Designing a minibinder against RimM

The chemical problem at this site on RimM, a ribosome maturation factor from Cyanophyceae, was one of mixed character. Hydrophobic side chains lay among acidic ones, and strands and loops exposed backbone groups in need of hydrogen-bond partners. A binder had to cover the greasy parts without leaving the polar parts unsatisfied.

Target sequence: MTDTTEKESWLEIGTIVAPQGIQGEVRVLSASDFPARFLTKGQRWIRKNEGDCPQPLTLKKGKQIPGKNLYILRFAEIIDRNQAEALVNCQLLVPATDRLPLEPGEFHVTDLLGLIVYDHDKGDRLGVVTDFYSLGNDLLGVTLDQNPDKEVLIPFVEAIVPIVELTEQRLEIKTIPGLLD

Starting binder, 63 residues: DRRIKKLSDEEFVRRLKAALGMASPEAQEAFMQRALERFNGDEEKVEKYFKALEGLKKALEKQ

Co-folded model of the target and the binder:
């Protein structure tokens, strides 16, 4: 019985924050690192409240507002400002299985969470990737085996993280003084 | 959906310099607030975090 045993999983890609104009466009605040979520025609879903069943919409056109994390979207089903206003505060969603392609050197964050971290030079297991931080630069949070209450911040850079092996669920780091403190 | 790129040492340093040199008070305050939230309001840990980033930037520039 394959079609009734799993809850569908949805990925929030943005929030409708305002109507735009009088012909049904909406302004969307992005929650996605992928502009194509707002620029490529196709199906999207909206949901007002977390328990609601997402409803499909057909994205026809999207454009980023220059210099802002906002997009103006046109959906085929939404033809005037009153309909656009009714969508304000809805989540914009895609199926969680709808993964967009990566550029070389890029990773989906969800694929990095849970990787086992090894010392590149010594081979010892050090801990597990448990978090991701975007604080100007991207850092991995690694919870150390020696002290599970301790999380260290690992710069995601070639010198510190020479190897990421997703098929083996392993990540290797080169330690420098102070890195694991 | 989020993505992360493994950077070259040079690009990491360049981005870190840009982030630390940002002049906007609003950008600086937002950055500080996110760090404080992540460290549960522990200002000493936030200071240690920023000092460690500066030291790491310096170490990477010498490689």
């Amino acid at each position: 019985m394959t079609d009734t045993t799993e809850k569908e999983s949805w990925l929030e890609i943005g929030t409708i924050v305002a109507p735009q104009g009088i012909q049904g466009e909406v302004r969307v605040l992005s929650a996605s690192d992928f502009p194509a979520r707002f620029l490529t025609k196709g199906q999207r879903w909206i949901r007002k409240n977390e328990g609601d069943c997402p409803q499909p919409l057909t994205l026809k056109k999207g454009k980023q507002i220059p210099g802002k994390n906002l997009y103006i979207l046109r959906f085929a089903e939404i033809i005037d400002r009153n309909q656009a206003e009714a969508l304000v505060n809805c989540q914009l969603l895609v199926p969680a299985t709808d993964r967009l392609p990566l550029e070389p050197g890029e990773f989906h964050v969800t694929d990095l969470l849970g990787l086992i971290v090894y010392d590149h030079d010594k081979g010892d297991r050090l801990g597990v990737v448990t978090d991701f931080y975007s604080l100007g630069n991207d850092l991995l949070g690694v919870t150390l085996d020696q002290n599970p209450d301790k999380e260290v911040l690992i710069p995601f850079v070639e010198a510190i993280v020479p190897i990421v092996e997703l098929t083996e669920q392993r990540l290797e780091i080169k330690t420098i003084p102070g890195l694991l403190d | 959906d989020r993505r992360i790129k493994k950077l070259s040492d040079e690009e990491f340093v360049r981005r870190l310099k840009a982030a630390l040199g940002m002049a906007s008070p609003e950008a600086q305050e937002a950055f500080m607030q996110r760090a404080l939230e992540r460290f549960n309001g522990d200002e000493e840990k936030v200071e240690k975090y920023f000092k460690a980033l500066e030291g790491l930037k310096k170490a990477l520039e010498k490689q």

The binder began with a short strand that paired with the target's backbone, followed by a loop and three helices. All structures here were predicted by computer, and all outcomes were calculated from their interfaces rather than measured. Each trial made two swaps in the incumbent, the best design so far. Swaps always name binder residues.

Trial 1. I4M+L56V gave a large predicted gain and became the incumbent. In the binder's strand, M4 kept the isoleucine's backbone bond to target F107 and its contacts with V109, F132, D138 and F156, while trading packing against F107 for L112, L139 and L140. The longer, unbranched chain plausibly reached farther into this hydrophobic pocket. In the third helix, V56 retained target P155 and added I160, and binder A52 and L53 also met P155. Either swap could have driven the gain.

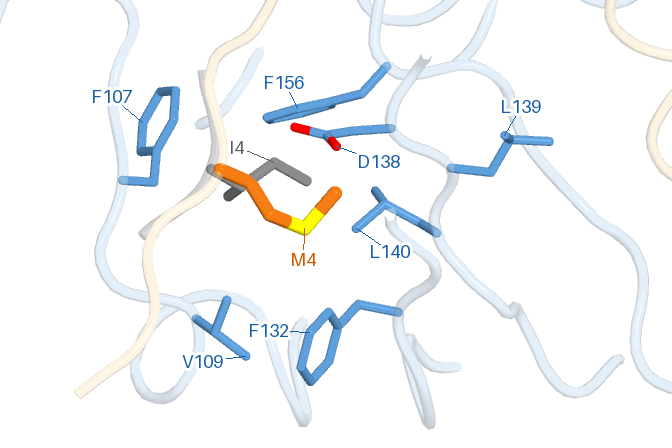
I4M is shown near target F132, L139, L140 and F156, with the old side chain gray, the new one orange and target residues blue. Dashes in these pictures mark polar contacts in a single prediction; some don't hold up in repeat predictions, and the text doesn't count them.

Trial 2. R15Y+K48R was predicted to weaken binding greatly. Both positions, in the first and third helices, had been peripheral. Y15 now lay against target G136 and N137 and bonded to the L135 backbone, while R48 bonded to the E151 backbone. However, binder R38 and Y49 changed hydrogen-bond partners, and L53 left target N137. The new bonds may have come at the cost of a better existing fit.

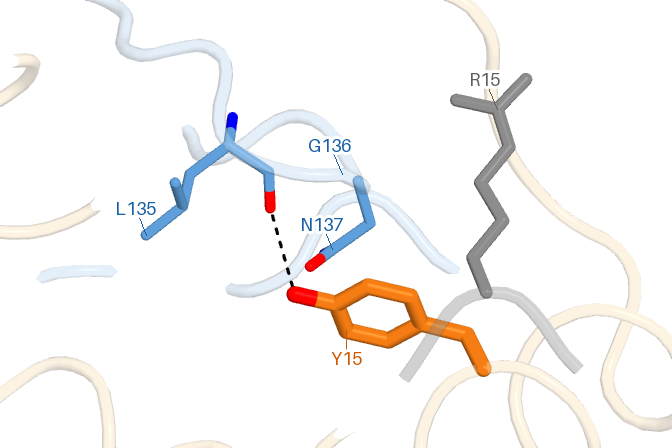
R15Y is shown beside target L135, G136 and N137.

Trial 3. R2L+K6R left predicted binding essentially unchanged, and the incumbent stayed. In the strand, L2 lost the salt bridge to target D33 but preserved the packing and the backbone bond to V109. In the loop, R6 lost the salt bridge to target E158 but still bonded to the backbone of V161 and P162. These salt bridges therefore seemed dispensable, although new contacts by binder D1 may have compensated.

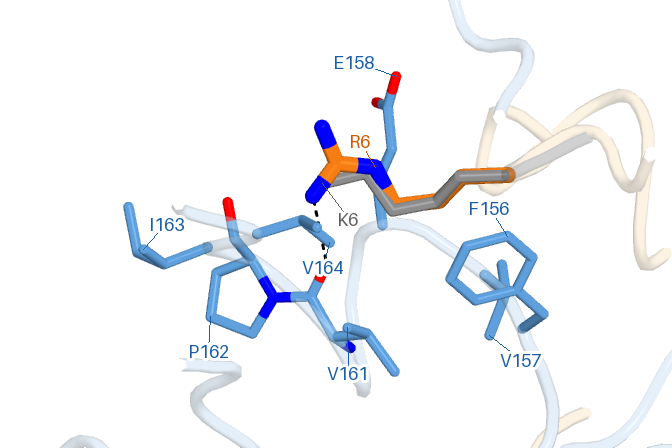
K6R is shown with target F156, E158, V161 and P162.

Trial 4. A large predicted loss followed K6M+F12Y. M6 kept the lysine's packing, but its uncharged tip neither paired with target E158 nor donated hydrogen bonds to the V161 and P162 backbone. Since R6 had kept those hydrogen bonds and been tolerated, they may have mattered more than the salt bridge. Y12, in the first helix, added bonds to target N137 and D138, yet binder L7 lost its backbone bond to F156, so the tyrosine was also suspect.

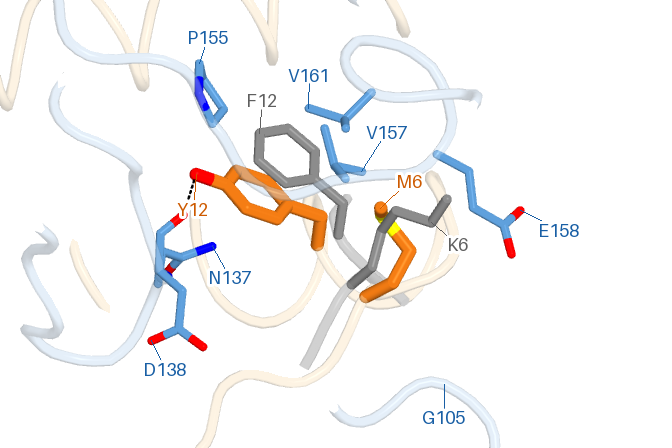
K6M and F12Y are shown among target N137, D138, E158 and V161.

Trial 5. D1Y+Y49R brought a large predicted loss, with no reliable placement of the binder. D1, at the start of the strand, had formed a salt bridge with target R37 and a hydrogen bond with S32. Y49, in the third helix, had rested against target L135, L139 and L153 and bonded to nearby backbone. Removing the acid or putting a charge on that hydrophobic patch could each have been costly.

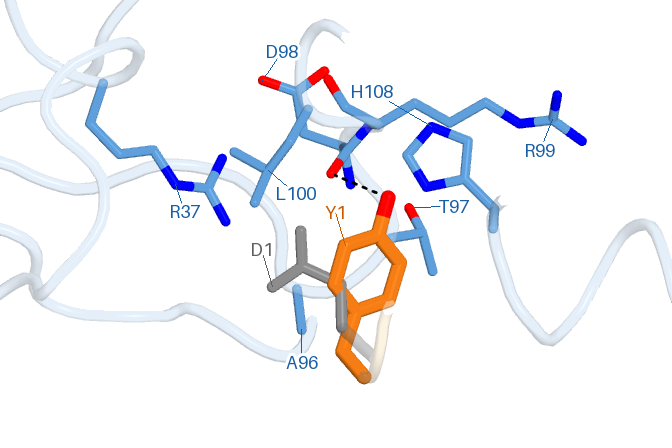
D1Y is shown with target R37, D98, R99 and H108.

Trial 6. M4Y+F31L was predicted to weaken binding. Y4 touched the same pocket residues as methionine and added hydrogen bonds to the backbone of target Y133 and L139. In the second helix, L31 only grazed target L135, which the phenylalanine had covered. A rigid, polar ring may have suited the pocket less well, or the lost cover may have been responsible.

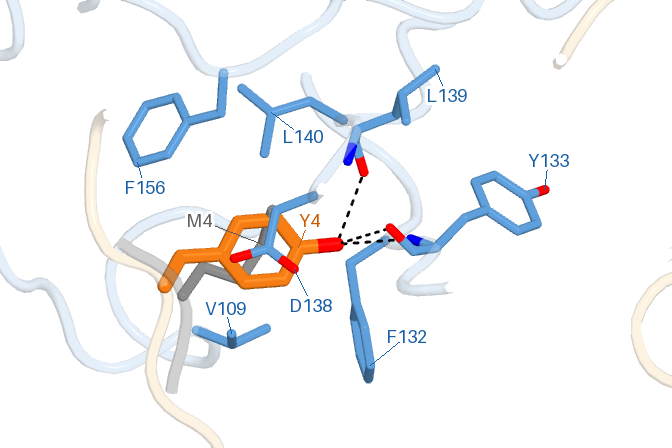
M4Y is shown among target F132, Y133, L139 and F156.

Trial 7. With L16I+Y49R, the predicted loss was large, and the complex could not be modelled with confidence. L16, in the first helix, had made only marginal contact with target N137. Y49R had now appeared in both trials that ended this way, suggesting that arginine could not replace the ring against target L135, L139 and L153, although it was never tested alone.

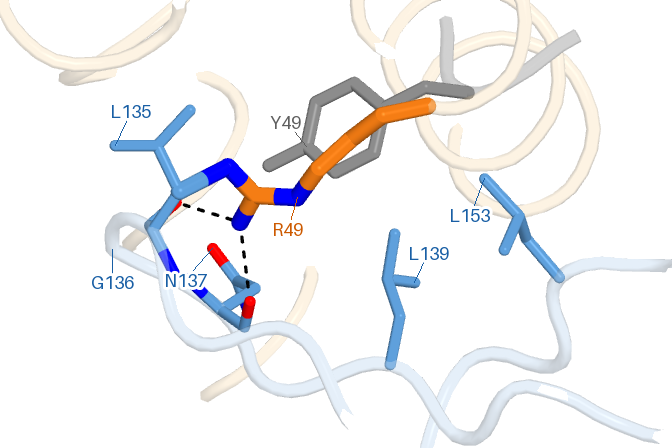
Y49R is shown near target L135, N137, L139 and L153.

Trial 8. K5Q+K48E made no appreciable difference to predicted binding and was not kept. In the strand, Q5 exchanged the lysine's contact with target E106 for a hydrogen bond to the P104 backbone and another from its own backbone to D138. Position 48 remained at the fringe, near target E151 and L153, which probably explained why reversing its charge was tolerated.

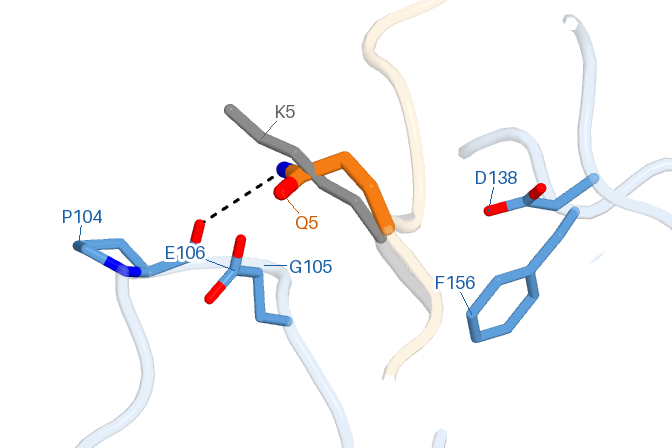
K5Q is shown with target P104, E106 and D138.

Trial 9. L7I+R34Q produced a predicted loss. In the loop, I7 maintained the backbone bonds to target F156 and E158 and added contact with V157. Position 34, in the second helix, only brushed target L135 before and after. These local contacts did not explain the loss, though elsewhere binder Y49 and L53 both loosened their hold on target N137.

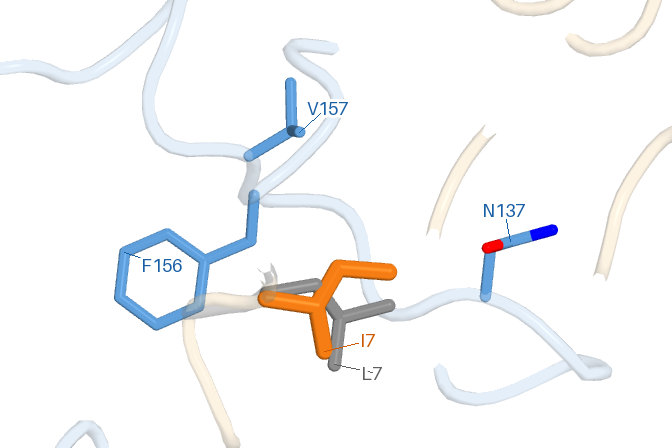
L7I is shown beside target N137, F156 and V157.

Trial 10. S8Y+V56R was predicted to weaken binding severely and yielded no trustworthy model of the complex. S8 had sat in the loop, scarcely reaching target V157 and E158, whereas V56 had nestled against P155 and I160. A long, charged side chain on that nonpolar surface was the likelier problem, but the bulky Y8 could not be excluded.

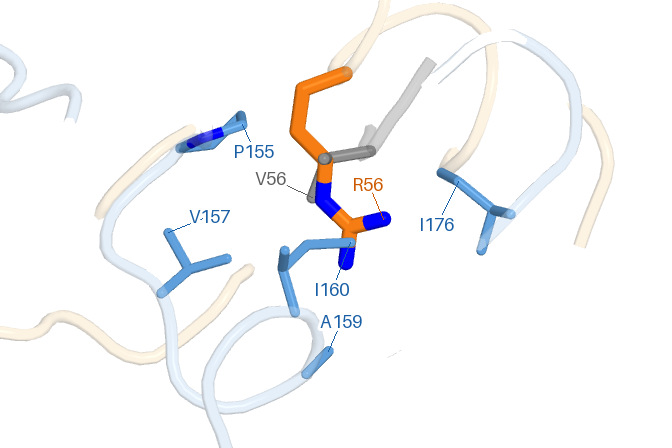
V56R is shown with target P155, I160 and I176.

Trial 11. A52V+A59Y was predicted to strengthen binding, and both swaps were carried forward. These third-helix positions kept their partners, target P155 for V52 and I176 for Y59. The larger side chains presumably buried more hydrophobic surface than the alanines had, outweighing small losses elsewhere, such as the bond from binder Y49 to the target N137 backbone.

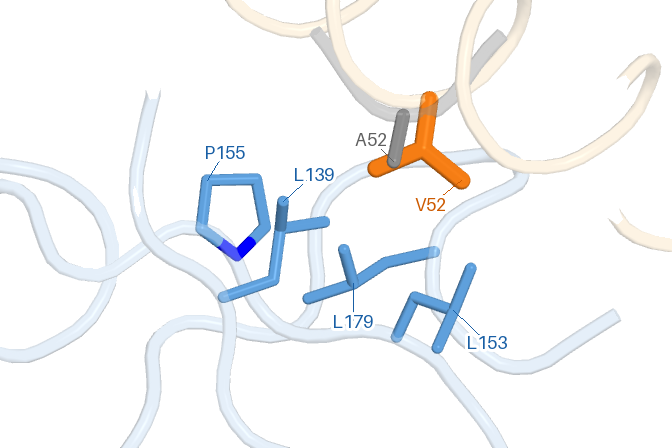
A52V is shown near target L139, L153, P155 and L179.

Trial 12. R38M+G55L delivered a predicted gain and became the incumbent. In the second helix, M38 gave up the arginine's salt bridge to target D131 and its bond to the F132 backbone, but stayed against Y133 and L135 and added S134. In the third helix, L55 reached target I176 and G178, where glycine had offered almost nothing. Leucine also favors helices more than glycine does. Better packing apparently outweighed the lost polar bonds, though neither swap was isolated.

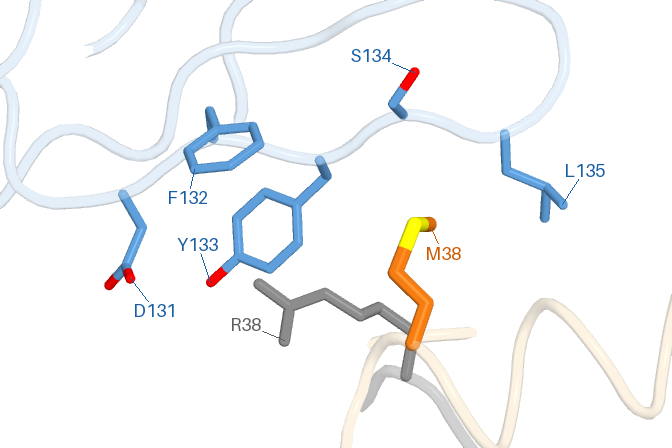
R38M is shown alongside target D131, Y133, S134 and L135.

Trial 13. For K5E+L60Y, the result was a predicted loss. E5 still touched target E106, but now placed like charges close together. Y60, late in the third helix, made firmer contact with target A159 than leucine had, while binder V56 lost I160. Repulsion was a reasonable explanation, given that neutral Q5 had been tolerated, but Y60 may also have shifted the helix.

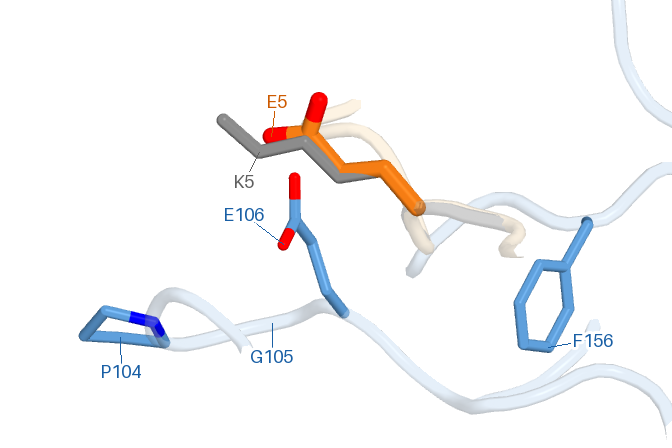
K5E is shown next to target P104, G105 and E106.

Trial 14. R3Q+V56M was predicted to weaken binding. In the strand, Q3 remained against target D33 and F34 but lost the salt bridge to E106 and a hydrogen bond to the D33 backbone. M56 touched target P155 and I160 just as valine had. The lost arginine bonds were the more visible cause, although methionine's extra length might also have fitted poorly.

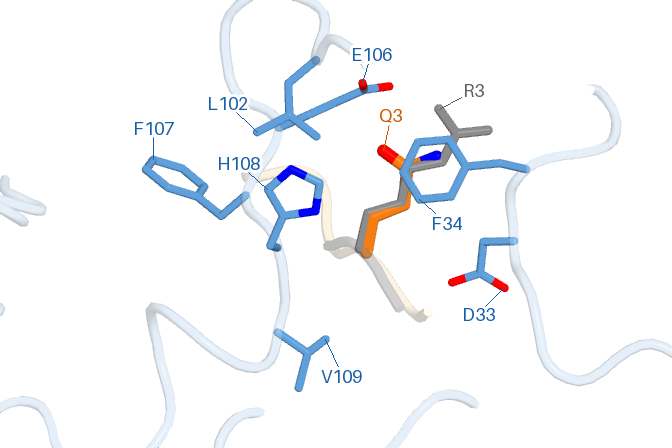
R3Q is shown among target D33, F34 and E106.

Trial 15. A predicted loss came from R2E+K5F. E2 kept the packing and backbone pairing but lost the salt bridge to target D33. Because L2 had lost that bridge without evident harm, introducing an acid near D33 was more suspect than removing the arginine. F5 lay against target G105 and E106, a polar setting that may have offered its ring little.

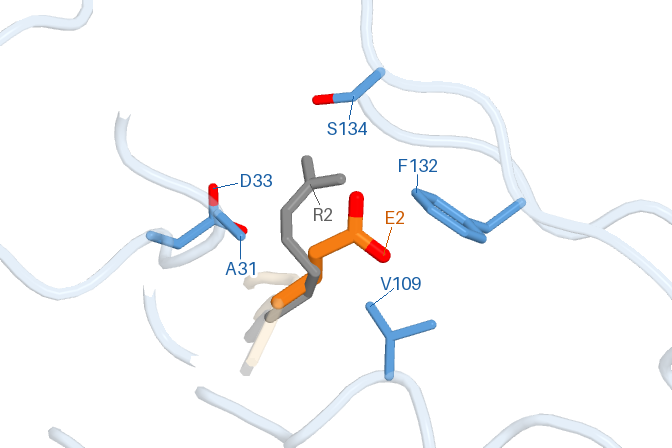
R2E is shown with target D33, V109 and F132.

Trial 16. D1N+L7M led to a predicted loss. N1 still bonded to target S32 and D33 but lost the salt bridge to R37 and the contact with F34. M7 preserved the backbone bonds to target F156 and E158. As asparagine is nearly the shape of aspartate, the missing charge was a plausible cause, though M7 could have contributed.

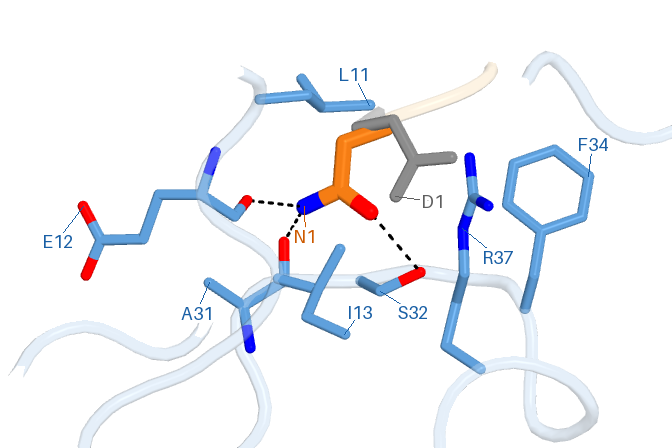
D1N is shown near target L11, S32, F34 and R37.

The best design overall was the incumbent from trial 12, carrying I4M+R38M+A52V+G55L+V56 in place of the starting residues, the last from L56V, together with A59Y. Its interface was modelled with confidence, and it represented a large predicted gain over the start.

Final binder: DRRMKKLSDEEFVRRLKAALGMASPEAQEAFMQRALEMFNGDEEKVEKYFKVLELVKKYLEKQ

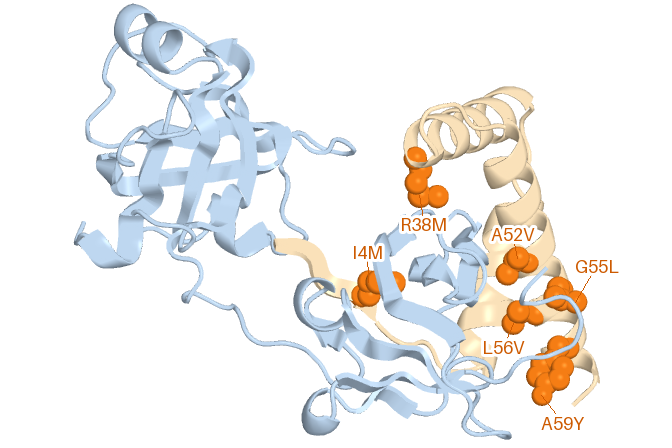
The final complex is shown with the target pale blue, the binder pale orange and the changed side chains as orange spheres.

Because swaps came in pairs, preferences at single positions remained inferences. Along the binder's strand and loop, the predictions favored intact backbone pairing, an acid at position 1 for target R37, arginine at 3 for E106, and flexible, hydrophobic methionine at 4 for the pocket around F132, L140 and F156. Position 6 appeared to need a donor, lysine or arginine, for the V161 and P162 backbone.

On the helices, the predictions favored hydrophobic cover: F12 against target P155 and V157, F31, M38 and Y49 around L135, valines at 52 and 56 against P155, and L55 and Y59 against I176. They argued against acids at binder positions 2 and 5, arginine at 49 or 56, and extra hydrogen bonds gained by disturbing the existing fit.